An aspartate on a helix of a bacterial protein phosphatase marks the site we will look at, an acidic spot beside a patch of leucine, valine and aromatic side chains. The binder was a nanobody of 126 residues, numbered sequentially along its chain. Every structure and change in binding here was predicted by computation, not observed.

The target: MQPLFWLEEGELAGSRGPVGQNWDFDELQRSGIGAVLSLADNVAAYWPQSQFEFACIPLPSGEAPLDADLRRCVEQLPKALDFIQRQRAAGLGVLVHCESGQNRTCLLLAYYLMEHGVAPLHAVARIRAVADAAFDSHGWDQFVFDVLYALQE

The starting nanobody: EVQLVESGGGLVQAGDSLRLSCTASGRSLIYYTTAWFRQAPGKEREFVSVIILLYDKTDYADSVRGRFSISADSAKNTVYLQMNSLKPEDTAVYYCAVKRIPGKKLKVRPEEMDHWGQGTQVTVSS

Predicted complex (target, then binder):
């Protein structure tokens, strides 16, 4: 069983980072994933880039959000969403990961839902339904809303 | 929770300049839309100027555009209103107020604001 969760089966998934994991890349590809988006630094070498379209768009790391993290997230999340949308338009499922898969990954997936018409409160709830540890780190349950409301059109 | 303290009001003559300060404590102003409002005797509070620090965006009421300038010093968690070419019509209590950032929208109304300062009096004599 792959260490991922599906937001949209076969099309969009989240996970923790690849360090210390035994990925079956062929099985991952058969499940629909053809692109990988890393929200963590220094992990490109873990992904076979001959099998997957790959991008690294780092978001702030750490257990507790800092004030400066808001500006960085607001800058980077639209770029990360653009990557997802381009790969899905090309017919590829996308795997999003960070380190733990609880904070940065889930933040981007909540933003994806918001940009597809889901209100921020409901977007966060839907992410928690598929990733029960989402936003559990100290301060993240408020920070996700700070970011989503700052990006709301 | 954020708290706001205005300062810099006073009595000046028409044509003079004055700089108001709004210093926040408790939380960084990067999380807020920050605005100045004013209230003349017997009148409703009216919008003067707004700044969104996160996006470096500002706007002004037509009655003050070109005379007033809003700015910020993030290190001091302070927003300023530079008021030039003051007129007797600018006489009012000036209030600093904030609300959660609602994206990139600059239009703000008094009833939308979450926190208010106590106000500072500006009096412009002829």
């Amino acid at each position: 069983m792959q260490p991922l969760f599906w937001l949209e089966e076969g099309e969009l998934a989240g996970s923790r980072g690849p360090v210390g994991q035994n990925w079956d890349f062929d099985e991952l590809q058969r499940s629909g994933i053809g692109a990988v988006l890393s929200l963590a630094d220094n992990v490109a070498a873990y992904w076979p880039q001959s099998q997957f379209e790959f991008a690294c768009i780092p978001l702030p790391s750490g257990e507790a959000p800092l004030d400066a993290d808001l500006r960085r997230c607001v800058e980077q999340l639209p770029k990360a969403l653009d990557f997802i949308q381009r790969q899905r338009a090309a017919g590829l499922g996308v795997l999003v990961h960070c380190e733990s898969g609880q904070n940065r990954t889930c933040l981007l997936l909540a933003y994806y839902l918001m940009e597809h018409g889901v209100a921020p409160l409901h977007a966060v709830a839907r992410i928690r339904a598929v990733a029960d540890a989402a936003f559990d780190s100290h301060g993240w349950d408020q920070f996700v809303f700070d970011v989503l409301y700052a990006l709301q059109e | 929770e954020v708290q706001l303290v205005e300062s810099g009001g006073g009595l000046v003559q028409a044509g003079d300049s004055l700089r108001l300060s709004c210093t926040a404590s408790g939380r960084s102003l990067i999380y807020y839309t920050t605005a100045w409002f004013r209230q003349a005797p017997g009148k409703e509070r009216e919008f003067v100027s707004v700044i969104i620090l996160l996006y470096d965006k500002t706007d002004y009421a037509d009655s003050v555009r070109g005379r007033f300038s809003i700015s910020a010093d993030s290190a001091k968690n302070t927003v300023y209103l530079q008021m030039n070419s003051l007129k007797p019509e600018d006489t009012a209590v000036y209030y600093c107020a904030v609300k959660r950032i609602p994206g990139k929208k600059l239009k703000v109304r008094p009833e939308e604001m979450d926190h208010w300062g106590q106000g500072t009096q500006v009096t412009v004599s002829s």

That aspartate is the target's D146, and the binder's R27 and R100 both began in salt bridges with it. Binder Y31 lay against target D67, L70 and D146, binder L54 and Y55 covered target V74, and binder G103 made a backbone hydrogen bond with target Y149. Each variant was compared with the baseline, the best design so far, and all substitutions were in the binder.

R100F left the nanobody a weaker predicted binder. The CDR3 arginine had paired with target D146, which phenylalanine cannot do. No reliable pose emerged, so the lost charge is only a likely explanation.

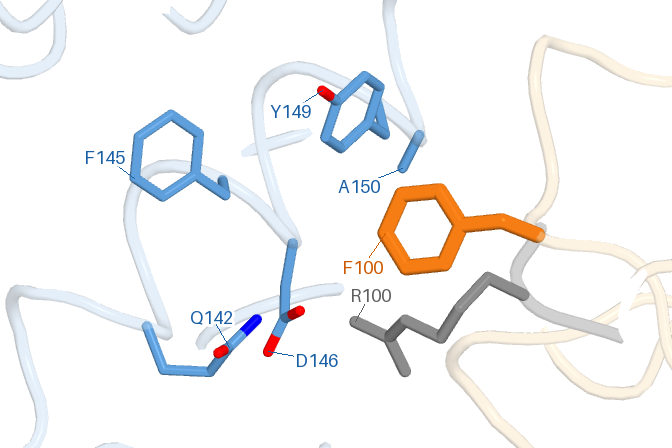
R100F near target D146 and Y149, with the old side chain gray, the new one orange and target residues blue. The close-ups each come from a single predicted structure, whose polar contacts are dashed; some don't hold up in repeat predictions, and the text doesn't count them.

For Y55W, the predicted outcome was a gain of affinity. In CDR2, tyrosine had rested on target V74 and hydrogen-bonded to the A150 backbone. Tryptophan kept only the V74 contact, but its larger ring may have covered this nonpolar surface better. It became part of the baseline.

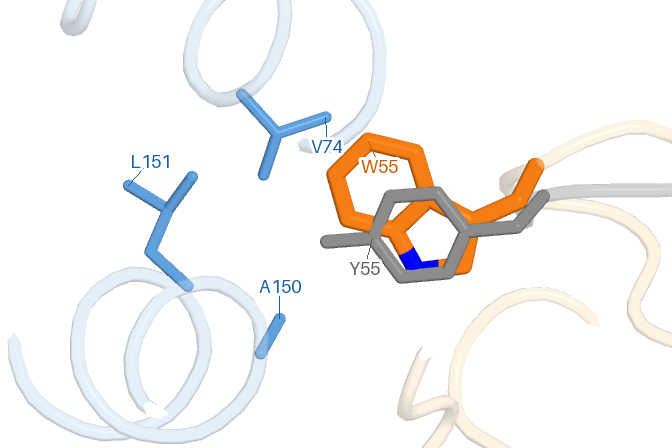
Y55W beside target V74, A150 and L151.

With I30R+L53E+L54E, contact with the target was expected to weaken sharply. I30 had grazed the target, the L53 backbone had bonded to its R71, and L54 had nestled against L70, R71 and V74. The variant had no dependable pose; three charges probably suited this largely greasy patch poorly.

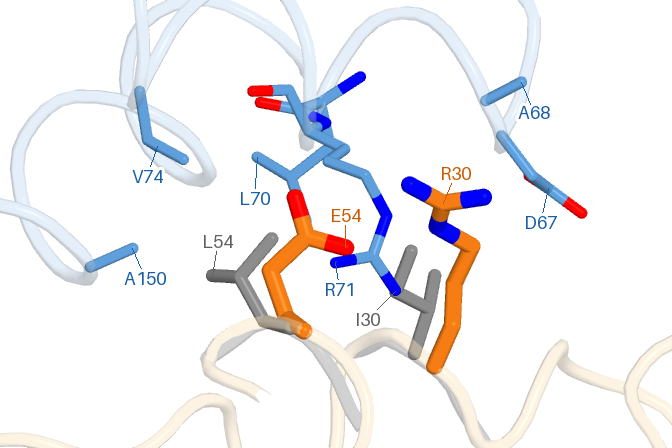
L54E and I30R, overlaid on the earlier pose, near target L70, R71 and V74.

The L54V variant bound less strongly than the baseline in the model. Valine is still hydrophobic but shorter, and perhaps could not span target L70, R71 and V74 as leucine had. Its placement was too uncertain to check.

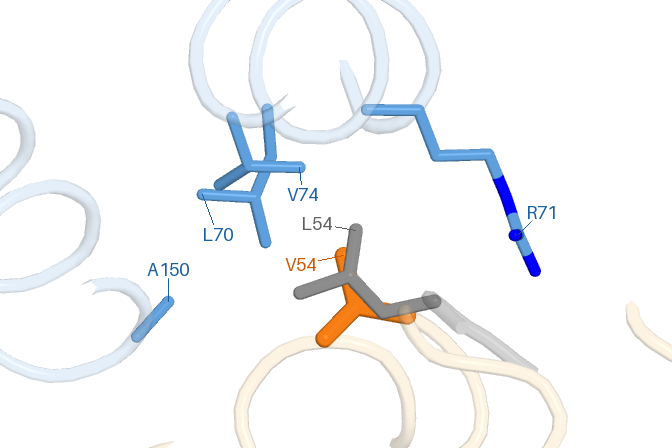
L54V facing target L70, R71 and V74.

Once the binder acquired L29I, the modelled complex was about as stable as before. Neither side chain at this CDR1 position touched the target consistently, and leucine stayed.

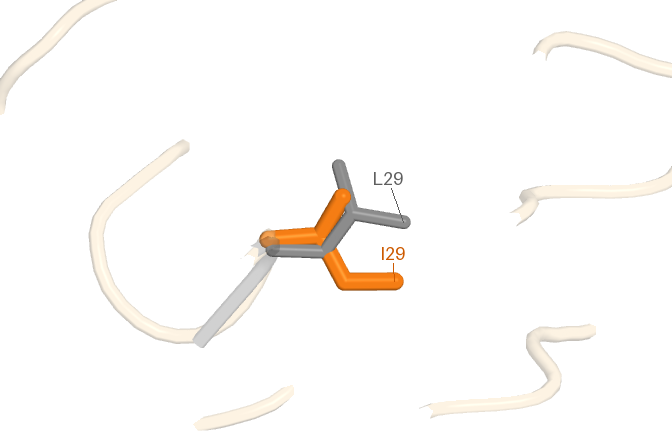
L29I, with no target residue close enough to draw.

K105R made an about equally good binder, by prediction. The CDR3 lysine had only brushed target E153, and arginine found no lasting partner, so the baseline stood.

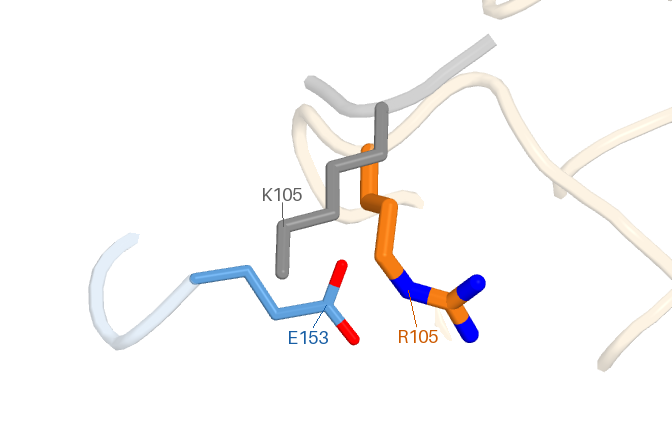
K105R near target E153.

For I30V+Y31F+W55Y, the forecast was a large loss of affinity. It shortened a lightly touching side chain, removed the hydroxyl of Y31, which had hydrogen-bonded to target D67, and undid the tryptophan on V74. With no trustworthy pose, the blame could not be divided.

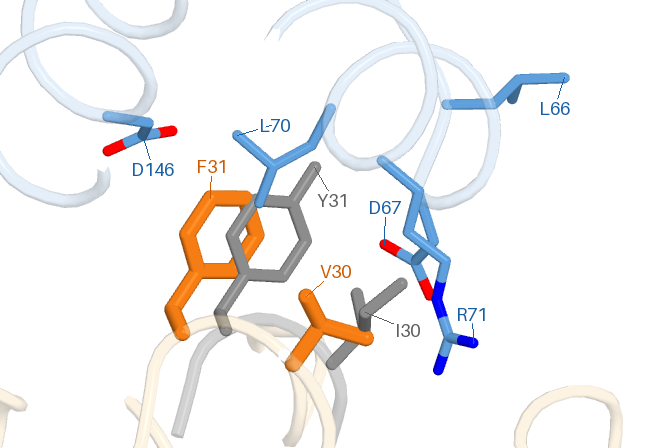
Y31F and I30V near target D67, L70, R71 and D146.

When P102N was applied, predicted binding strengthened greatly. Proline had just reached target A150, and asparagine only skimmed Y149 and Q152, but the neighbors shifted. Binder R100 settled against target Y149, I101 against A150, and G103 regained its backbone bond to Y149, while binder D56 lost a salt bridge with target R71. Removing the rigid proline plausibly let CDR3 fit more closely. This was the new baseline.

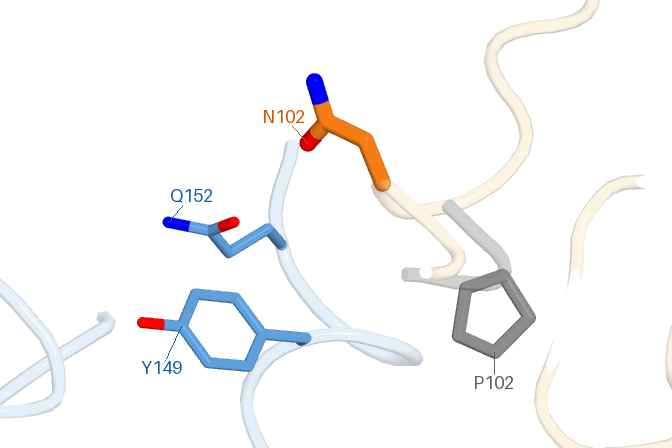
P102N beside target Y149 and Q152, with the old binder overlaid on the new pose.

The Y31R+L53Q+I101D variant was computed to bind far less strongly. L53 had hardly touched the target, but Y31 had lain against its L70 and I101 against its A150. Charges there may have spoiled nonpolar packing, though the model offered no firm pose.

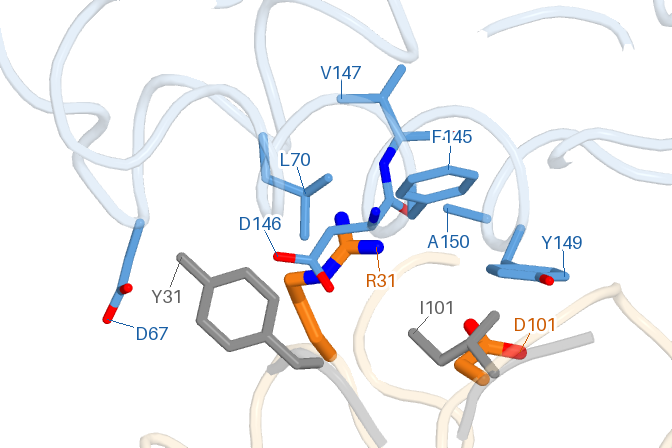
Y31R and I101D, overlaid on the earlier pose, near target D67, L70, D146 and A150.

With Y31K+W55L+N102P, the predicted complex was much less stable, and its pose was unresolved. The ring on target L70 was gone, proline was back in CDR3, and so small a residue as leucine replaced a tryptophan that by now reached V74, L151 and the A150 backbone. Any of these could have hurt.

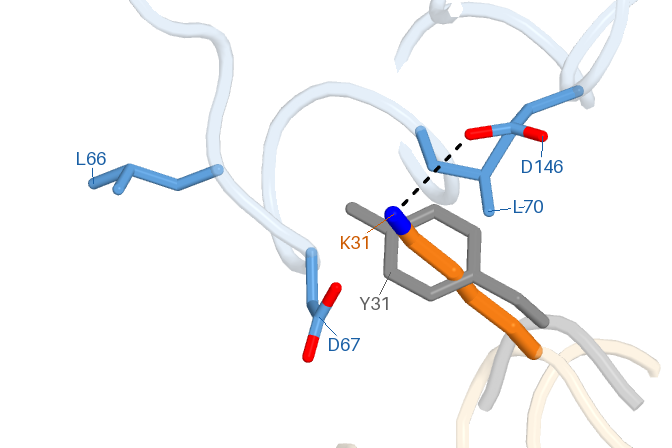
Y31K near target L66, D67, L70 and D146.

I30V+W55F+I101V left a far weaker binder in the calculation. V30 merely grazed target L70 and R71, where isoleucine had packed. F55 kept V74 but lost L151 and the bond to A150, V101 stayed on A150, and binder L54 slipped off V74. Together, three smaller side chains seem to have loosened the fit.

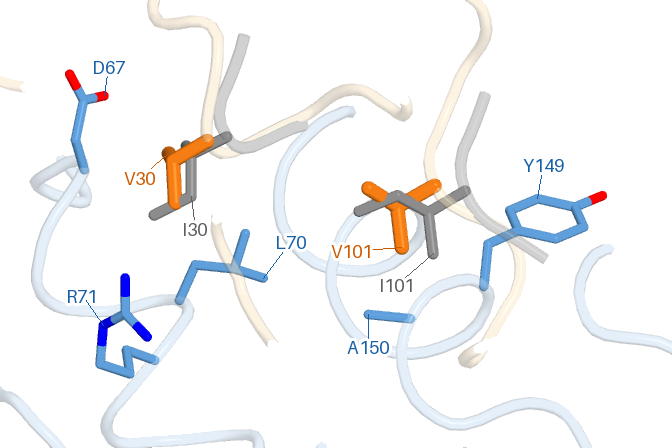
I30V and I101V near target L70, R71, Y149 and A150.

For I30V+Y31F+K99G, the prediction was improved affinity. Phenylalanine gave up the hydrogen bond to target D67 but added L66 and F143 to its packing partners, suggesting that a plain ring suited this hydrophobic spot. V30 sat against D67 and R71, binder L54 lost its backbone bond to R71, and position 99 had no steady contact before or after. The same two CDR1 substitutions had fared badly alongside W55Y, before P102N, so context evidently mattered. All three were carried forward, with none individually credited.

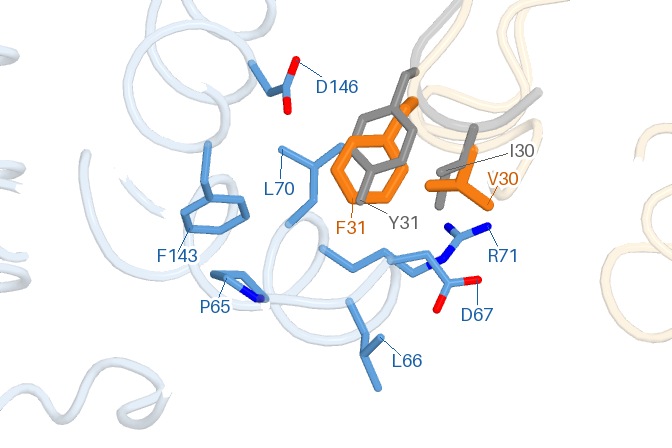
Y31F and I30V among target L66, D67, L70, R71, F143 and D146.

Under R27P+R100K+I101V, binding was expected to weaken markedly. Proline abolished the salt bridge from position 27 to target D146. K100 made its own bridge to D146 but lost arginine's packing on Y149, while V101 remained on A150. The replacement bridge apparently could not make up for the rest.

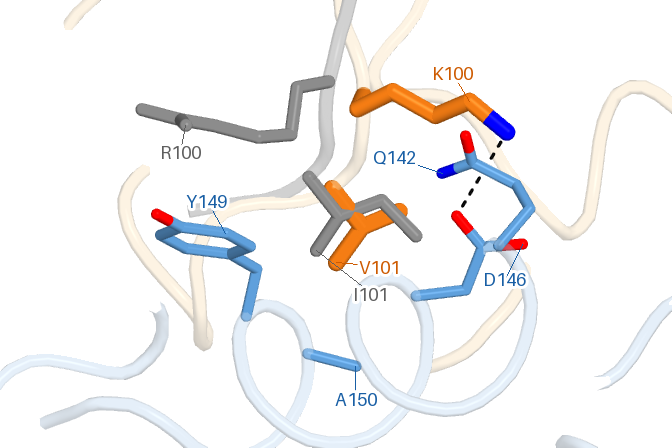
I101V and R100K near target D146, Y149 and A150.

The I101S variant bound much more weakly than the baseline in the model. Isoleucine had pressed against target A150, whereas small, polar serine scarcely reached A150 or Y149. Binder W55 gained a hydrogen bond to the A150 backbone, but the lost hydrophobic contact seemingly mattered more.

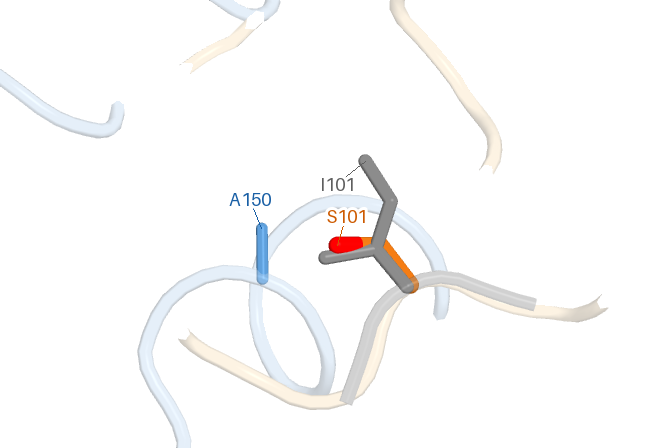
I101S beside target A150.

Given R27L, the computed complex was far less stable. Leucine could not replace the salt bridge to target D146 and made no steady contact, and neighboring binder S28 lost its packing on D67. This single substitution suggested that the arginine anchored CDR1.

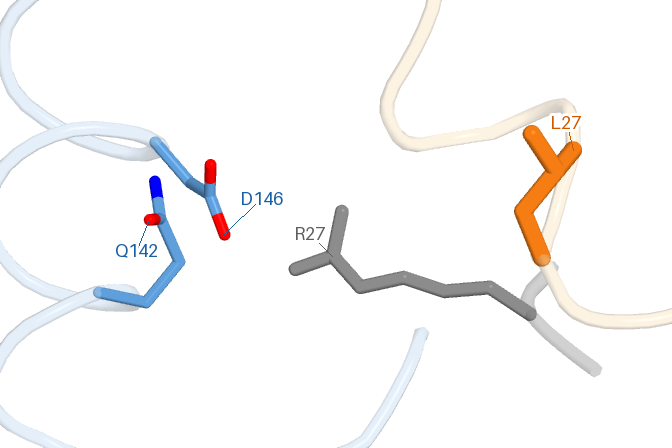
R27L near target Q142 and D146.

R27N+F31I+L54W produced a much poorer predicted binder. It removed the charge facing target D146, took away the ring spanning L66, L70 and F143, and put a bulkier residue against V74. No credible pose showed which mattered most.

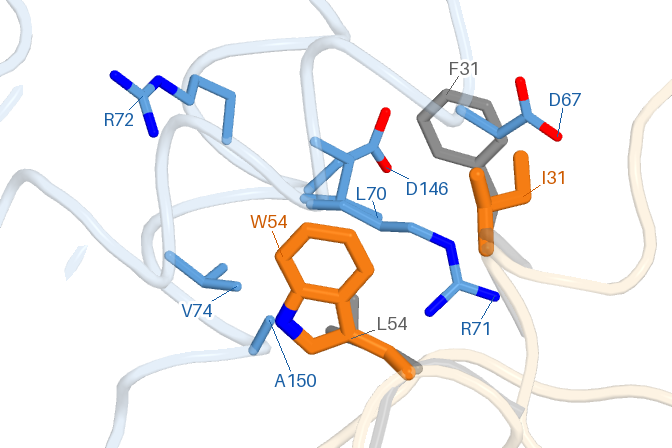
L54W and F31I, overlaid on the earlier pose, near target L70, R71, V74 and D146.

The best design overall carried I30V+Y31F+Y55W+K99G+P102N. It was predicted to bind far better than the start, with a confidently modelled interface.

Its sequence: EVQLVESGGGLVQAGDSLRLSCTASGRSLVFYTTAWFRQAPGKEREFVSVIILLWDKTDYADSVRGRFSISADSAKNTVYLQMNSLKPEDTAVYYCAVGRINGKKLKVRPEEMDHWGQGTQVTVSS

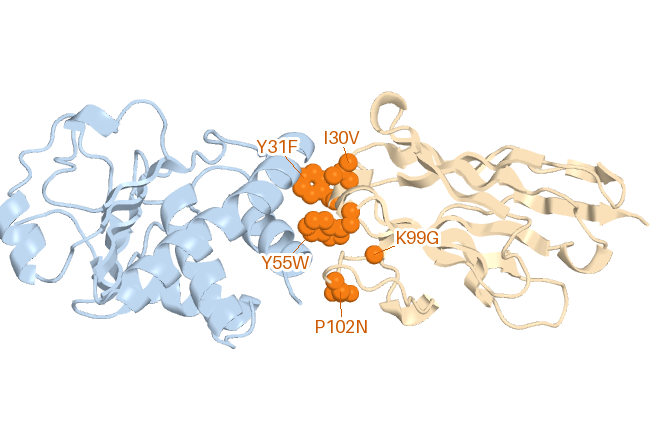
The whole final complex, with the target pale blue, the binder pale orange and side chains that differ from the start as orange spheres.

So what does this target want? The predictions favor an arginine at binder position 27 to meet target D146, and broad hydrophobic cover nearby: an aromatic ring at 31 over L66, L70 and F143, leucine at 54 across L70, R71 and V74, and tryptophan at 55 over V74, A150 and L151. In CDR3, they favor arginine at 100 along target Y149, isoleucine at 101 on A150, and asparagine over proline at 102, with the G103 backbone bonded to Y149. Positions 29 and 105 tolerated conservative swaps. They argue against removing either interface arginine, shrinking 54 or 101, and, less certainly because those substitutions came in groups, putting charges where the binder covers nonpolar surface.